# Designing a Minibinder Against a TerB Family Tellurite Resistance Protein

The target is a TerB family tellurite resistance protein from a Flavobacteriales bacterium; the chain shown may be one domain of it. The binder is a 63-residue minibinder.

Target sequence: MERRDLIKDELERIGKAISQLLANFLALKTNGNIAMAIENTNKQLKEELDIDVELMLTLQQQVFAEYLESKKLTPQHIEILIDYFFETGSSLKDFHQERARIILNKALEMIDFINNNSKTYSFERKGKEDKIRELIRTLKN

Starting binder sequence: SSPSKEELEEQLRELQRALERAKAILEAEENDDDDEEVIYFLKFVIIIIRMMIEVVEAALEQQ

A model of the two together, with the target as the first chain:
């Protein structure tokens, strides 16, 4: 087995592990400074990777799709961004309900982006979409 | 209900193991300097793991 095949397998394992760690993190329902941690993380994403979460939250859907393409994000990157938005929106729902709604809707837009551009179906991604829509339904105006 | 100290400590250990593994792969790929997508993905993952560690550590300190 070549080194690049081993690295590819490891990256897939890391991606799945991150998804599980994010889900476990939400289940812990920790309240300590989650909003500050999210802000600091968004700052690091912008400074280190040129991923501007605050800008993403303002973009109309078509412009958002162009933004994702301009960053040359792979489907694997976008799956992790979906997980990050789902978990952070879930965590903020009781403190910043409108911001949580915006984040969760953007996660749905990223799911649409993958579905439209990859022409692949995923039971796991559909289940994630359903969970996000249900969470949005529980939010008050 | 609030998580127990033991639950938080277990989560922290899992996060720290994930962080160390991601950092090791990133170091190896940066020395090869041949796959920017892999390097970019690993840097992204590390930022996310550090966020989770920060929150869990803060929760543990308030125990």
């Amino acid at each position: 087995m070549e080194r690049r095949d081993l690295i590819k397998d490891e990256l897939e394992r890391i991606g799945k592990a991150i998804s599980q760690l994010l889900a476990n993190f939400l289940a812990l329902k920790t309240n300590g400074n989650i909003a500050m941690a999210i802000e600091n993380t968004n700052k690091q994403l912008k400074e280190e990777l040129d991923i501007d979460v605050e800008l993403m939250l303002t973009l109309q859907q078509q412009v958002f799709a162009e933004y994702l393409e301009s960053k040359k994000l792979t489907p694997q990157h976008i799956e992790i961004l979906i997980d990050y938005f789902f978990e952070t929106g879930s965590s903020l729902k009781d403190f910043h309900q409108e911001r949580a709604r915006i984040i969760l809707n953007k996660a749905l837009e990223m799911i649409d982006f993958i579905n439209n551009n990859s022409k692949t179906y995923s039971f796991e991604r559909k289940g994630k979409e359903d969970k996000i829509r249900e969470l949005i339904r529980t939010l008050k105006n | 209900s609030s998580p127990s100290k033991e639950e938080l400590e277990e989560q922290l250990r899992e996060l720290q193991r994930a962080l160390e593994r991601a950092k090791a792969i990133l170091e190896a790929e940066e020395n090869d300097d041949d796959d920017e997508e892999v390097i970019y993905f690993l840097k992204f993952v590390i930022i996310i793991i550090r966020m989770m560690i920060e929150v869990v550590e803060a929760a543990l300190e308030q125990q």

Every complex structure here was modelled and every verdict on binding was computed from those models; nothing was measured.

## The site and the starting design

The target surface was mostly helical and mostly greasy. Ile7, Leu11, Ile14, Ile18, Leu21, Leu22 and Phe25 formed one stretch of it, Ala37, Ile38, Thr41, Leu45 and Leu49 another, and Ile80, Leu81 and Tyr84 a third. Charged residues (Arg3, Glu10, Arg13) lay alongside, as did a polar loop from Thr30 to Asn33.

The starting binder had two helices joined by an acidic loop. Its second helix made most of the contacts, largely through aliphatic and aromatic side chains. Acidic residues in the first helix and the loop paired with the target's Arg3 and Arg4.

Each variant below was built on the template, meaning the best design so far. A variant became the new template only if it was predicted to bind better. Pause at each heading and guess the result.

## Asp32Ser + Leu42Phe

Relative to the template, these mutations may have rendered the binder less potent at binding the target. Asp32, at the end of helix 1, had formed a salt bridge with the target's Arg3; Ser32 kept only a hydrogen bond to it. Phe42, on helix 2, held the target's Leu11 and added Ile14. Giving up a charge pair may have cost affinity, but the two mutations were not separated.

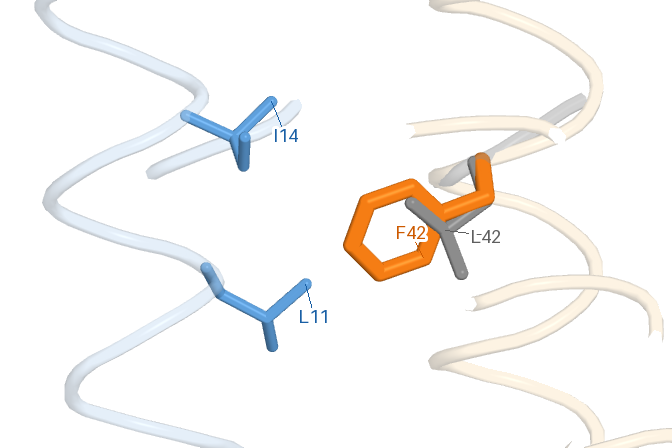
Leu42Phe near the target's Leu11 and Ile14, with the old side chain in gray, the new one in orange and target residues in blue. These views use one predicted model apiece and draw its polar contacts as dashes; a bond that most other predictions lack is treated as absent in the text.

## Ile48Leu + Glu54Asn

Here the binder carried Ile48Leu + Glu54Asn, which was predicted to match the template in binding the target. On helix 2, Leu48 kept its contact with the target's Tyr84 but left Leu22, while Asn54 lost Glu54's contact with Ala37. Leucine and isoleucine are equally large and similarly greasy, which may be why little changed.

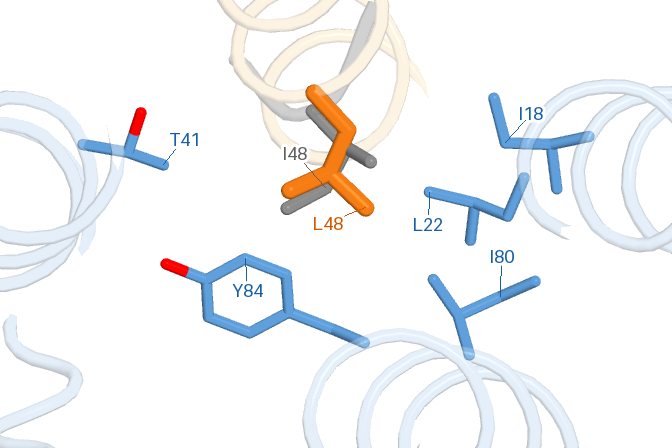
Ile48Leu with the target's Ile18, Leu22, Thr41, Ile80 and Tyr84.

## Ile25Phe + Lys43Arg + Ile47Thr

In the computational screen, this trio was predicted to weaken binding severely. Phe25, on helix 1, actually gained contacts, adding the target's Ile7, Leu11 and Ile14 to Glu10. On helix 2, Arg43 made only slight contact with Leu49, and Thr47 kept Leu45 but lost Gln44, Glu48 and Leu49. Threonine is smaller and more polar than isoleucine, so it probably suited this greasy patch less well, though the trio was tested only together.

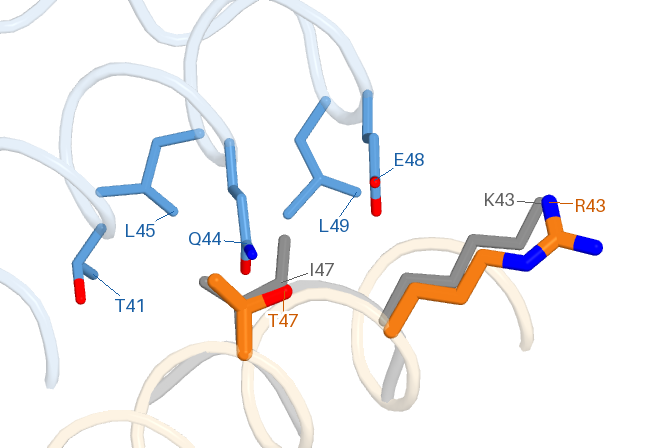
Ile47Thr and Lys43Arg with the target's Thr41, Gln44, Leu45, Glu48 and Leu49.

## Leu42Met + Lys43Leu + Ile48Val

Here's my read on this variant: probably a loss in predicted affinity. Met42 moved from the target's Leu11 to Ile14. Leu43 still rested on Leu49, and Val48 still touched Leu22 and Tyr84. With so much contact retained, the models do not really explain the drop.

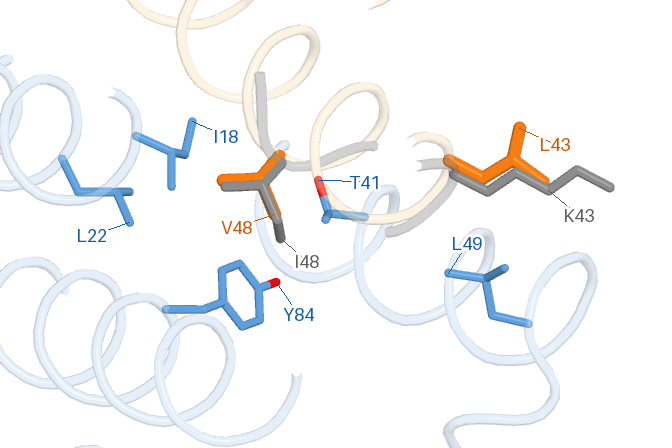
Ile48Val and Lys43Leu with the target's Ile18, Leu22, Thr41, Leu49 and Tyr84.

## Met51Leu + Met52Trp

This pair likely disfavored complex formation, and by a wide margin in the predictions. Leu51 kept all of Met51's partners: the target's Ala37, Ile38, Thr41 and Tyr84. Trp52 held Leu22 and Phe25, lost Leu21 and reached Glu87. Over on helix 1, Gln11 lost its contacts with Leu21 and Leu28. Tryptophan's bulk may have crowded the space between the helices and the target.

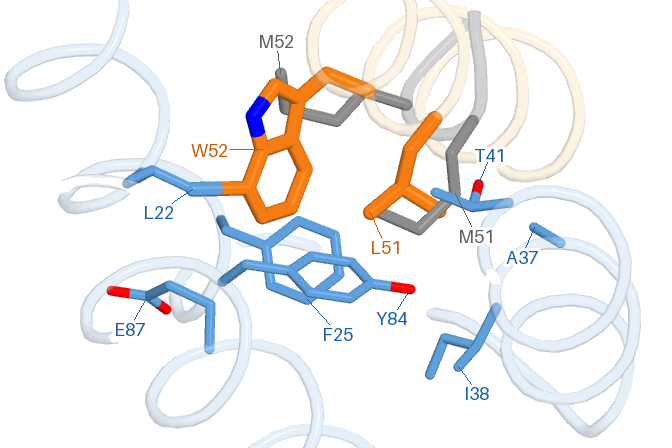
Met51Leu and Met52Trp with the target's Leu22, Phe25, Ala37, Ile38, Thr41, Tyr84 and Glu87.

## Val38Leu + Tyr40Phe

Relative to the template, these mutations may have rendered the binder less potent, according to the models. Leu38 kept the target's Leu11 but lost Ile7. Phe40 still lay against Leu49, Ile51, Leu73 and His77, but the hydrogen bond from Tyr40's side chain to the backbone of Leu49 was gone. Phenylalanine has no hydroxyl, and that missing polar contact may have contributed.

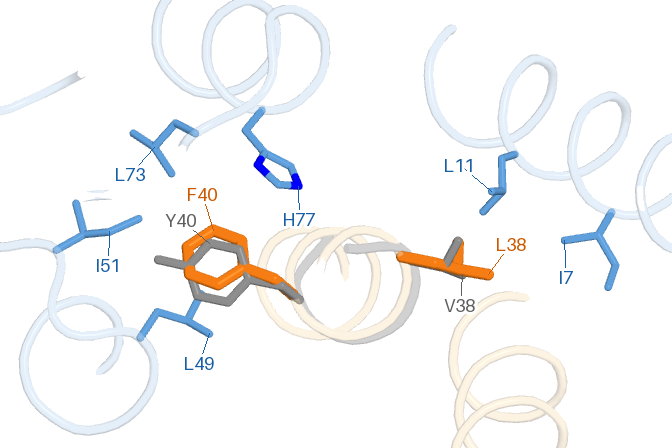
Tyr40Phe and Val38Leu with the target's Ile7, Leu11, Leu49, Ile51, Leu73 and His77.

## Gln11Phe + Ala58Ser

Here the binder carried Gln11Phe + Ala58Ser, which was predicted to outperform the template. On helix 1, Gln11 had touched the target's Leu28 and hydrogen-bonded to the backbone of Leu21. Phe11 gave up that bond and packed against Leu21, Asn24, Phe25 and Leu28. Near the end of helix 2, Ala58 had no steady contact, whereas Ser58 met Gly32 and hydrogen-bonded to the backbone of Asn33. A greasy ring on a greasy patch and a small polar group at a polar loop both make sense, but the gain cannot be divided between them. Both mutations entered the template.

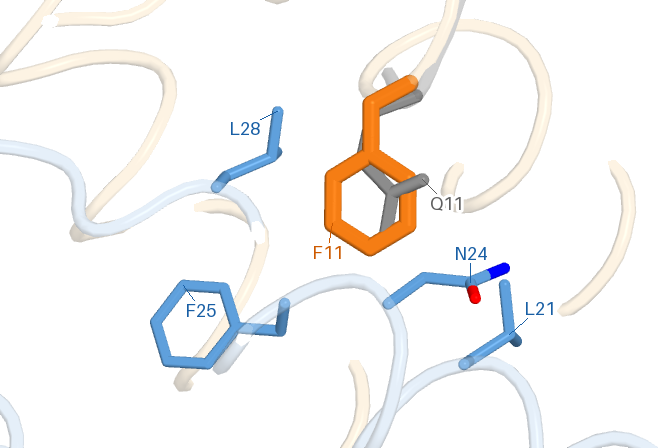
Gln11Phe with the target's Leu21, Asn24, Phe25 and Leu28.

## Leu15Ala + Met51Phe

In the computational screen, this pair was predicted to strengthen binding. Ala15, on helix 1, still touched the target's Leu21 despite its smaller size. Phe51 kept Ala37, Thr41 and Tyr84 and added Phe25, Ile34, Ile38, Glu87 and Thr88. The larger aromatic side chain may have helped by covering more of the surface, though Leu15Ala came with it. Both mutations joined the template.

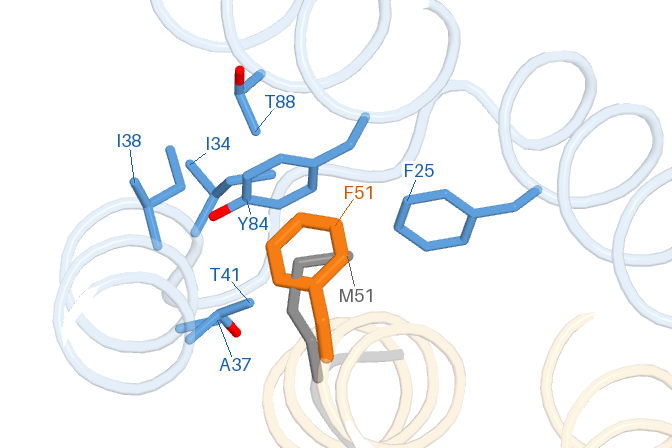
Met51Phe with the target's Phe25, Ile34, Ala37, Ile38, Thr41, Tyr84 and Thr88.

## Phe44Tyr + Ile48Val

Here's my read on this pair: probably a loss in predicted affinity. Tyr44 gained side-chain hydrogen bonds to the backbone of the target's Ile80 and Leu81, but lost contact with Ile51 and His77. Val48 kept Ile18 and lost Ile80 and Tyr84. Valine is smaller than isoleucine, so reduced greasy contact is a plausible cause.

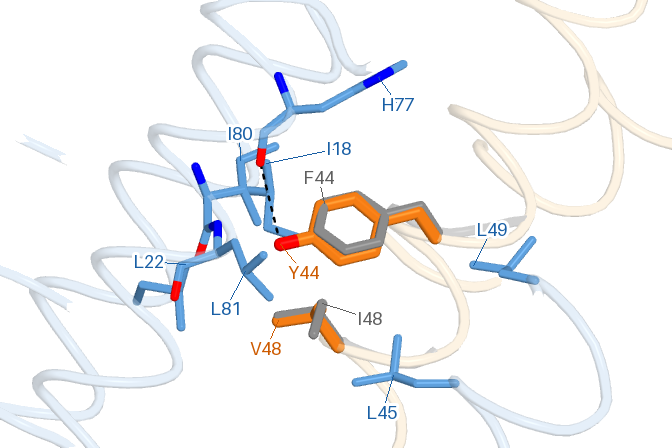
Phe44Tyr and Ile48Val with the target's Ile18, Leu22, Leu45, Leu49, His77, Ile80 and Leu81.

## Phe11Tyr + Phe51Trp

This pair likely disfavored complex formation, in the model's estimate. Tyr11 kept all of Phe11's partners and added a hydrogen bond to the backbone of the target's Leu21. Trp51 held Phe25, Ala37, Thr41, Tyr84 and Glu87 but lost Ile34, Ile38 and Thr88. Tryptophan is larger than phenylalanine yet touched fewer residues, which hints at a poorer fit.

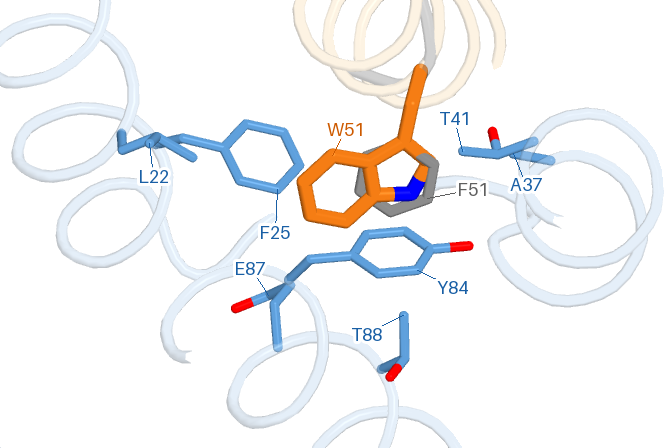
Phe51Trp with the target's Leu22, Phe25, Ala37, Thr41, Tyr84, Glu87 and Thr88.

## Glu14Arg + Arg21Glu

Relative to the template, these mutations may have left the binder about equally potent, by prediction. Arg21, on helix 1, had bridged the target's Glu10 while sitting close to the like-charged Arg13. Glu21 bridged Arg13 instead, and both versions packed on Ile14. Residue 14 made only marginal contact either way. One charge pair had replaced another, which may explain the tie.

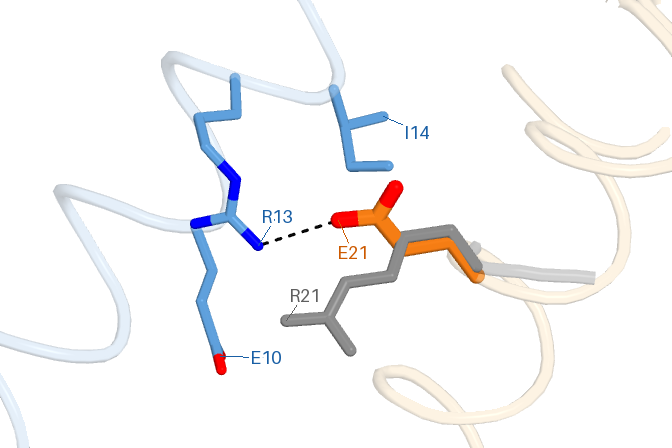
Arg21Glu with the target's Glu10, Arg13 and Ile14.

## Ala18Asn + Phe51Val + Ser58Asn

Here the binder carried three mutations and was predicted to underperform the template by a wide margin. Asn18 settled on the target's Leu21. Val51 kept only Ala37 and Thr41 of Phe51's eight partners, and Asn58 lost Ser58's contacts with Gly32 and Asn33. Losing contact at two places at once may account for the size of the drop, but no single mutation can be blamed.

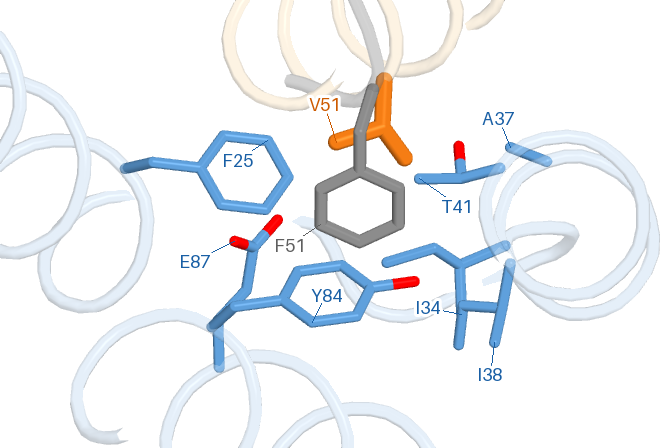
Phe51Val with the target's Phe25, Ile34, Ala37, Ile38, Thr41, Tyr84 and Glu87.

## Phe11Gln + Phe44Leu

In the computational screen, this pair was predicted to leave binding about unchanged. Gln11, the starting residue, only grazed the target's Leu21, Asn24 and Phe25. Leu44 kept Leu49, His77 and Ile80 but lost Leu45, Ile51 and Leu81. Elsewhere, Glu37 gained Thr74 and Phe41 gained Leu11, which may have compensated. The tie leaves the value of Phe11 less certain than its contacts suggest.

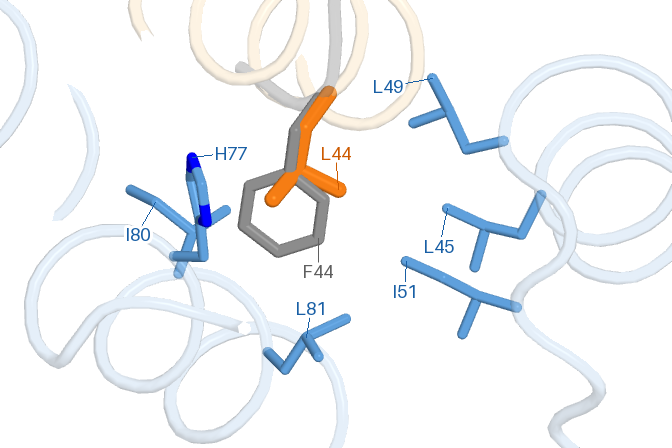
Phe44Leu with the target's Leu45, Leu49, Ile51, His77, Ile80 and Leu81.

## Phe44Leu + Ile48Met

Here's my read on this pair: probably no real difference in predicted affinity. Leu44 again kept the target's Leu49, His77 and Ile80. Met48 exchanged Ile18 for Leu45 while holding Ile80 and Tyr84. Both replacements were still sizeable and greasy, which may be why the surface tolerated them.

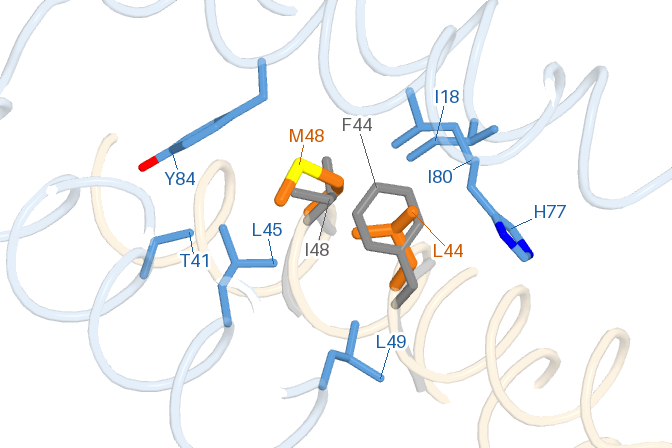
Phe44Leu and Ile48Met with the target's Ile18, Thr41, Leu45, Leu49, His77, Ile80 and Tyr84.

## Glu29Gln + Asp34Asn + Phe51Gly

This trio likely left complex formation about unaffected, according to the predictions. Gln29 and Asn34 lost their salt bridges with the target's Arg3, though the binder's Asp33 gained one. Gly51 has no side chain and merely brushed Ala37 and Thr41. The contacts do not explain why so large a loss at position 51 went unpunished, and the result cautions against crediting Phe51 too confidently.

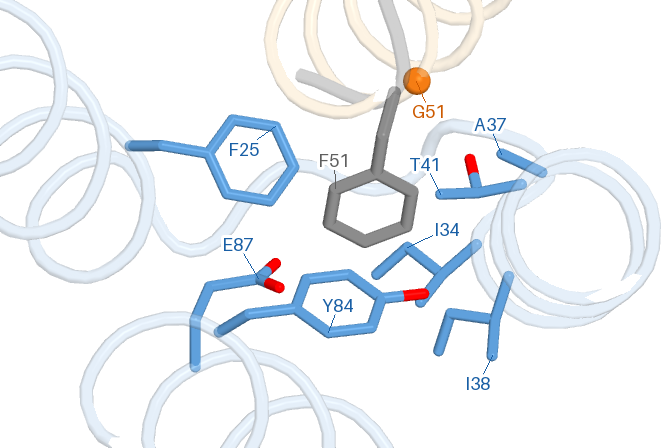
Phe51Gly with the target's Phe25, Ile34, Ala37, Ile38, Thr41, Tyr84 and Glu87.

## Ala18Leu + Tyr40Ser + Phe44Leu

Relative to the template, these mutations may have rendered the binder more potent, by prediction. Ala18 had only skimmed the target's Leu21, whereas Leu18 packed on Ala17 and Ile18. Ser40 gave up Tyr40's hydrogen bond to the backbone of Leu49 and formed one with His77. Leu44 held Leu49, His77, Ile80 and Leu81. Leu18's added greasy contact is a plausible contributor, but the three were never separated. All three entered the template.

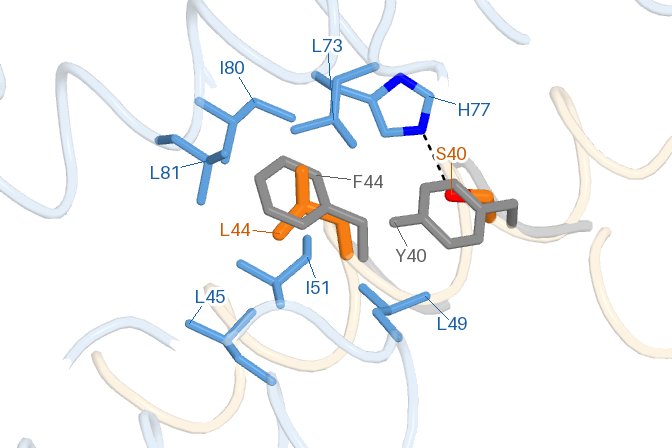
Phe44Leu and Tyr40Ser with the target's Leu45, Leu49, Ile51, Leu73, His77, Ile80 and Leu81.

## Asp34Tyr + Lys43Leu

Here the binder carried Asp34Tyr + Lys43Leu, which was predicted to match the template. Neither Asp34 nor Tyr34 had a steady partner on the target. Leu43 rested on Leu49 just as Lys43 had, so the interface was essentially the same.

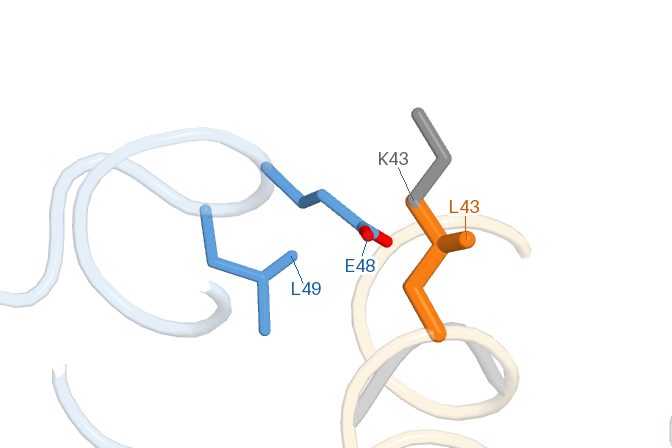
Lys43Leu with the target's Glu48 and Leu49.

## Ala59Ser + Gln62Ser

In the computational screen, this pair was predicted to leave binding about unchanged. Ser59 gained hydrogen bonds to the target's Thr30 and to the backbone of Gly32. Ser62 lost Gln62's faint contact with Gly32 and Asn33, and the binder's Pro3 lost Thr30. These small gains and losses may have cancelled.

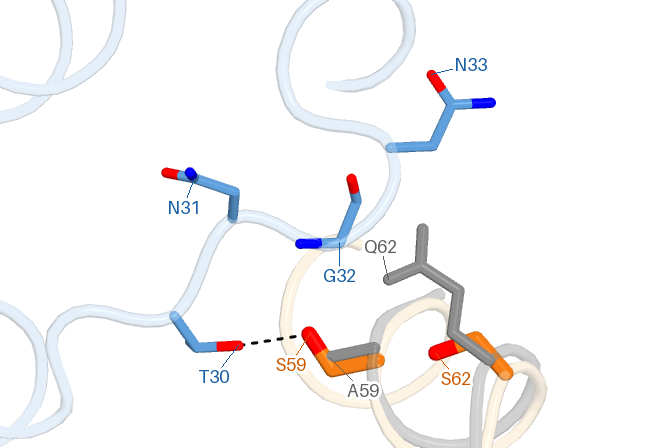
Ala59Ser and Gln62Ser with the target's Thr30, Asn31, Gly32 and Asn33.

## Arg50Lys + Gln62Ile

Here's my read on this pair: probably no real difference in predicted affinity. Lys50 kept the positive charge and a light touch on the target's Gln44, losing only a faint one with Glu48. Ile62 had no steady contact. Both positions contributed little to begin with.

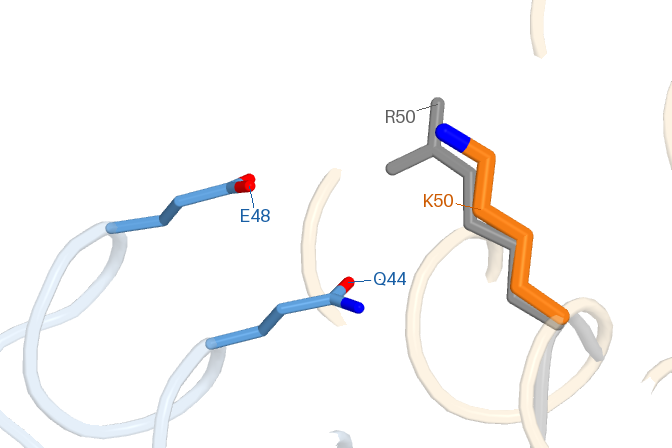
Arg50Lys with the target's Gln44 and Glu48.

## The best design

The overall best was the template set by Ala18Leu + Tyr40Ser + Phe44Leu. It also carried Gln11Phe, Leu15Ala, Met51Phe and Ala58Ser, and was predicted to bind far better than the starting design.

Final binder sequence: SSPSKEELEEFLREAQRLLERAKAILEAEENDDDDEEVISFLKLVIIIIRFMIEVVESALEQQ

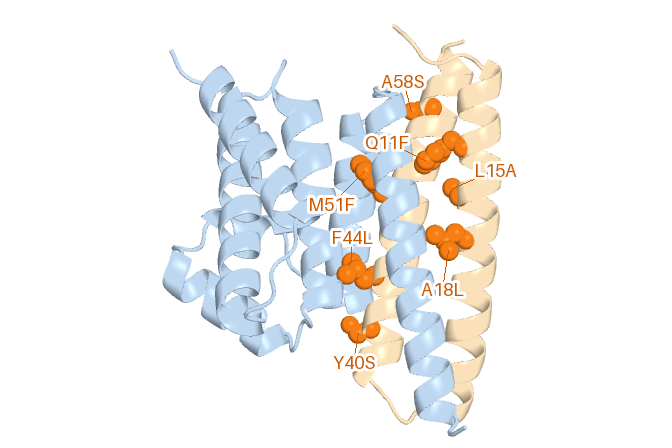
The whole final complex, with the target in pale blue, the binder in pale orange and the side chains that differ from the start as orange spheres.

## What this target wants from a binder

The predictions favor a greasy second helix. Binder positions 44, 47 and 48 faced the target's Leu45, Leu49, Ile80 and Tyr84. Leucine served well at 44, and leucine or methionine matched isoleucine at 48. Valine at 48 appeared only in weaker variants, and threonine at 47 only in a much weaker one, always with other mutations. Position 52 was best left as methionine, since its one tryptophan variant fared badly.

Position 51 is less settled. Phenylalanine arrived with a gain and made broad contact, while leucine, tryptophan and valine all appeared in weaker variants. Yet glycine cost nothing visible.

On the first helix, the best design used phenylalanine at 11 and leucine at 18 against the target's greasy residues, although glutamine at 11 also kept pace in one combination. Position 40 favored a hydroxyl: tyrosine and serine both hydrogen-bonded, and phenylalanine could not. Serine at 58 suited the polar loop around Gly32 and Asn33.

Acidic residues near the target's Arg3 look sensible, but individual ones seemed replaceable. At 21, either charge found a partner. Changes at 34, 50, 59 and 62 did little. The main things to avoid are shrinking greasy contacts and forcing in tryptophan, with the caution that most of these lessons come from mutations tested together.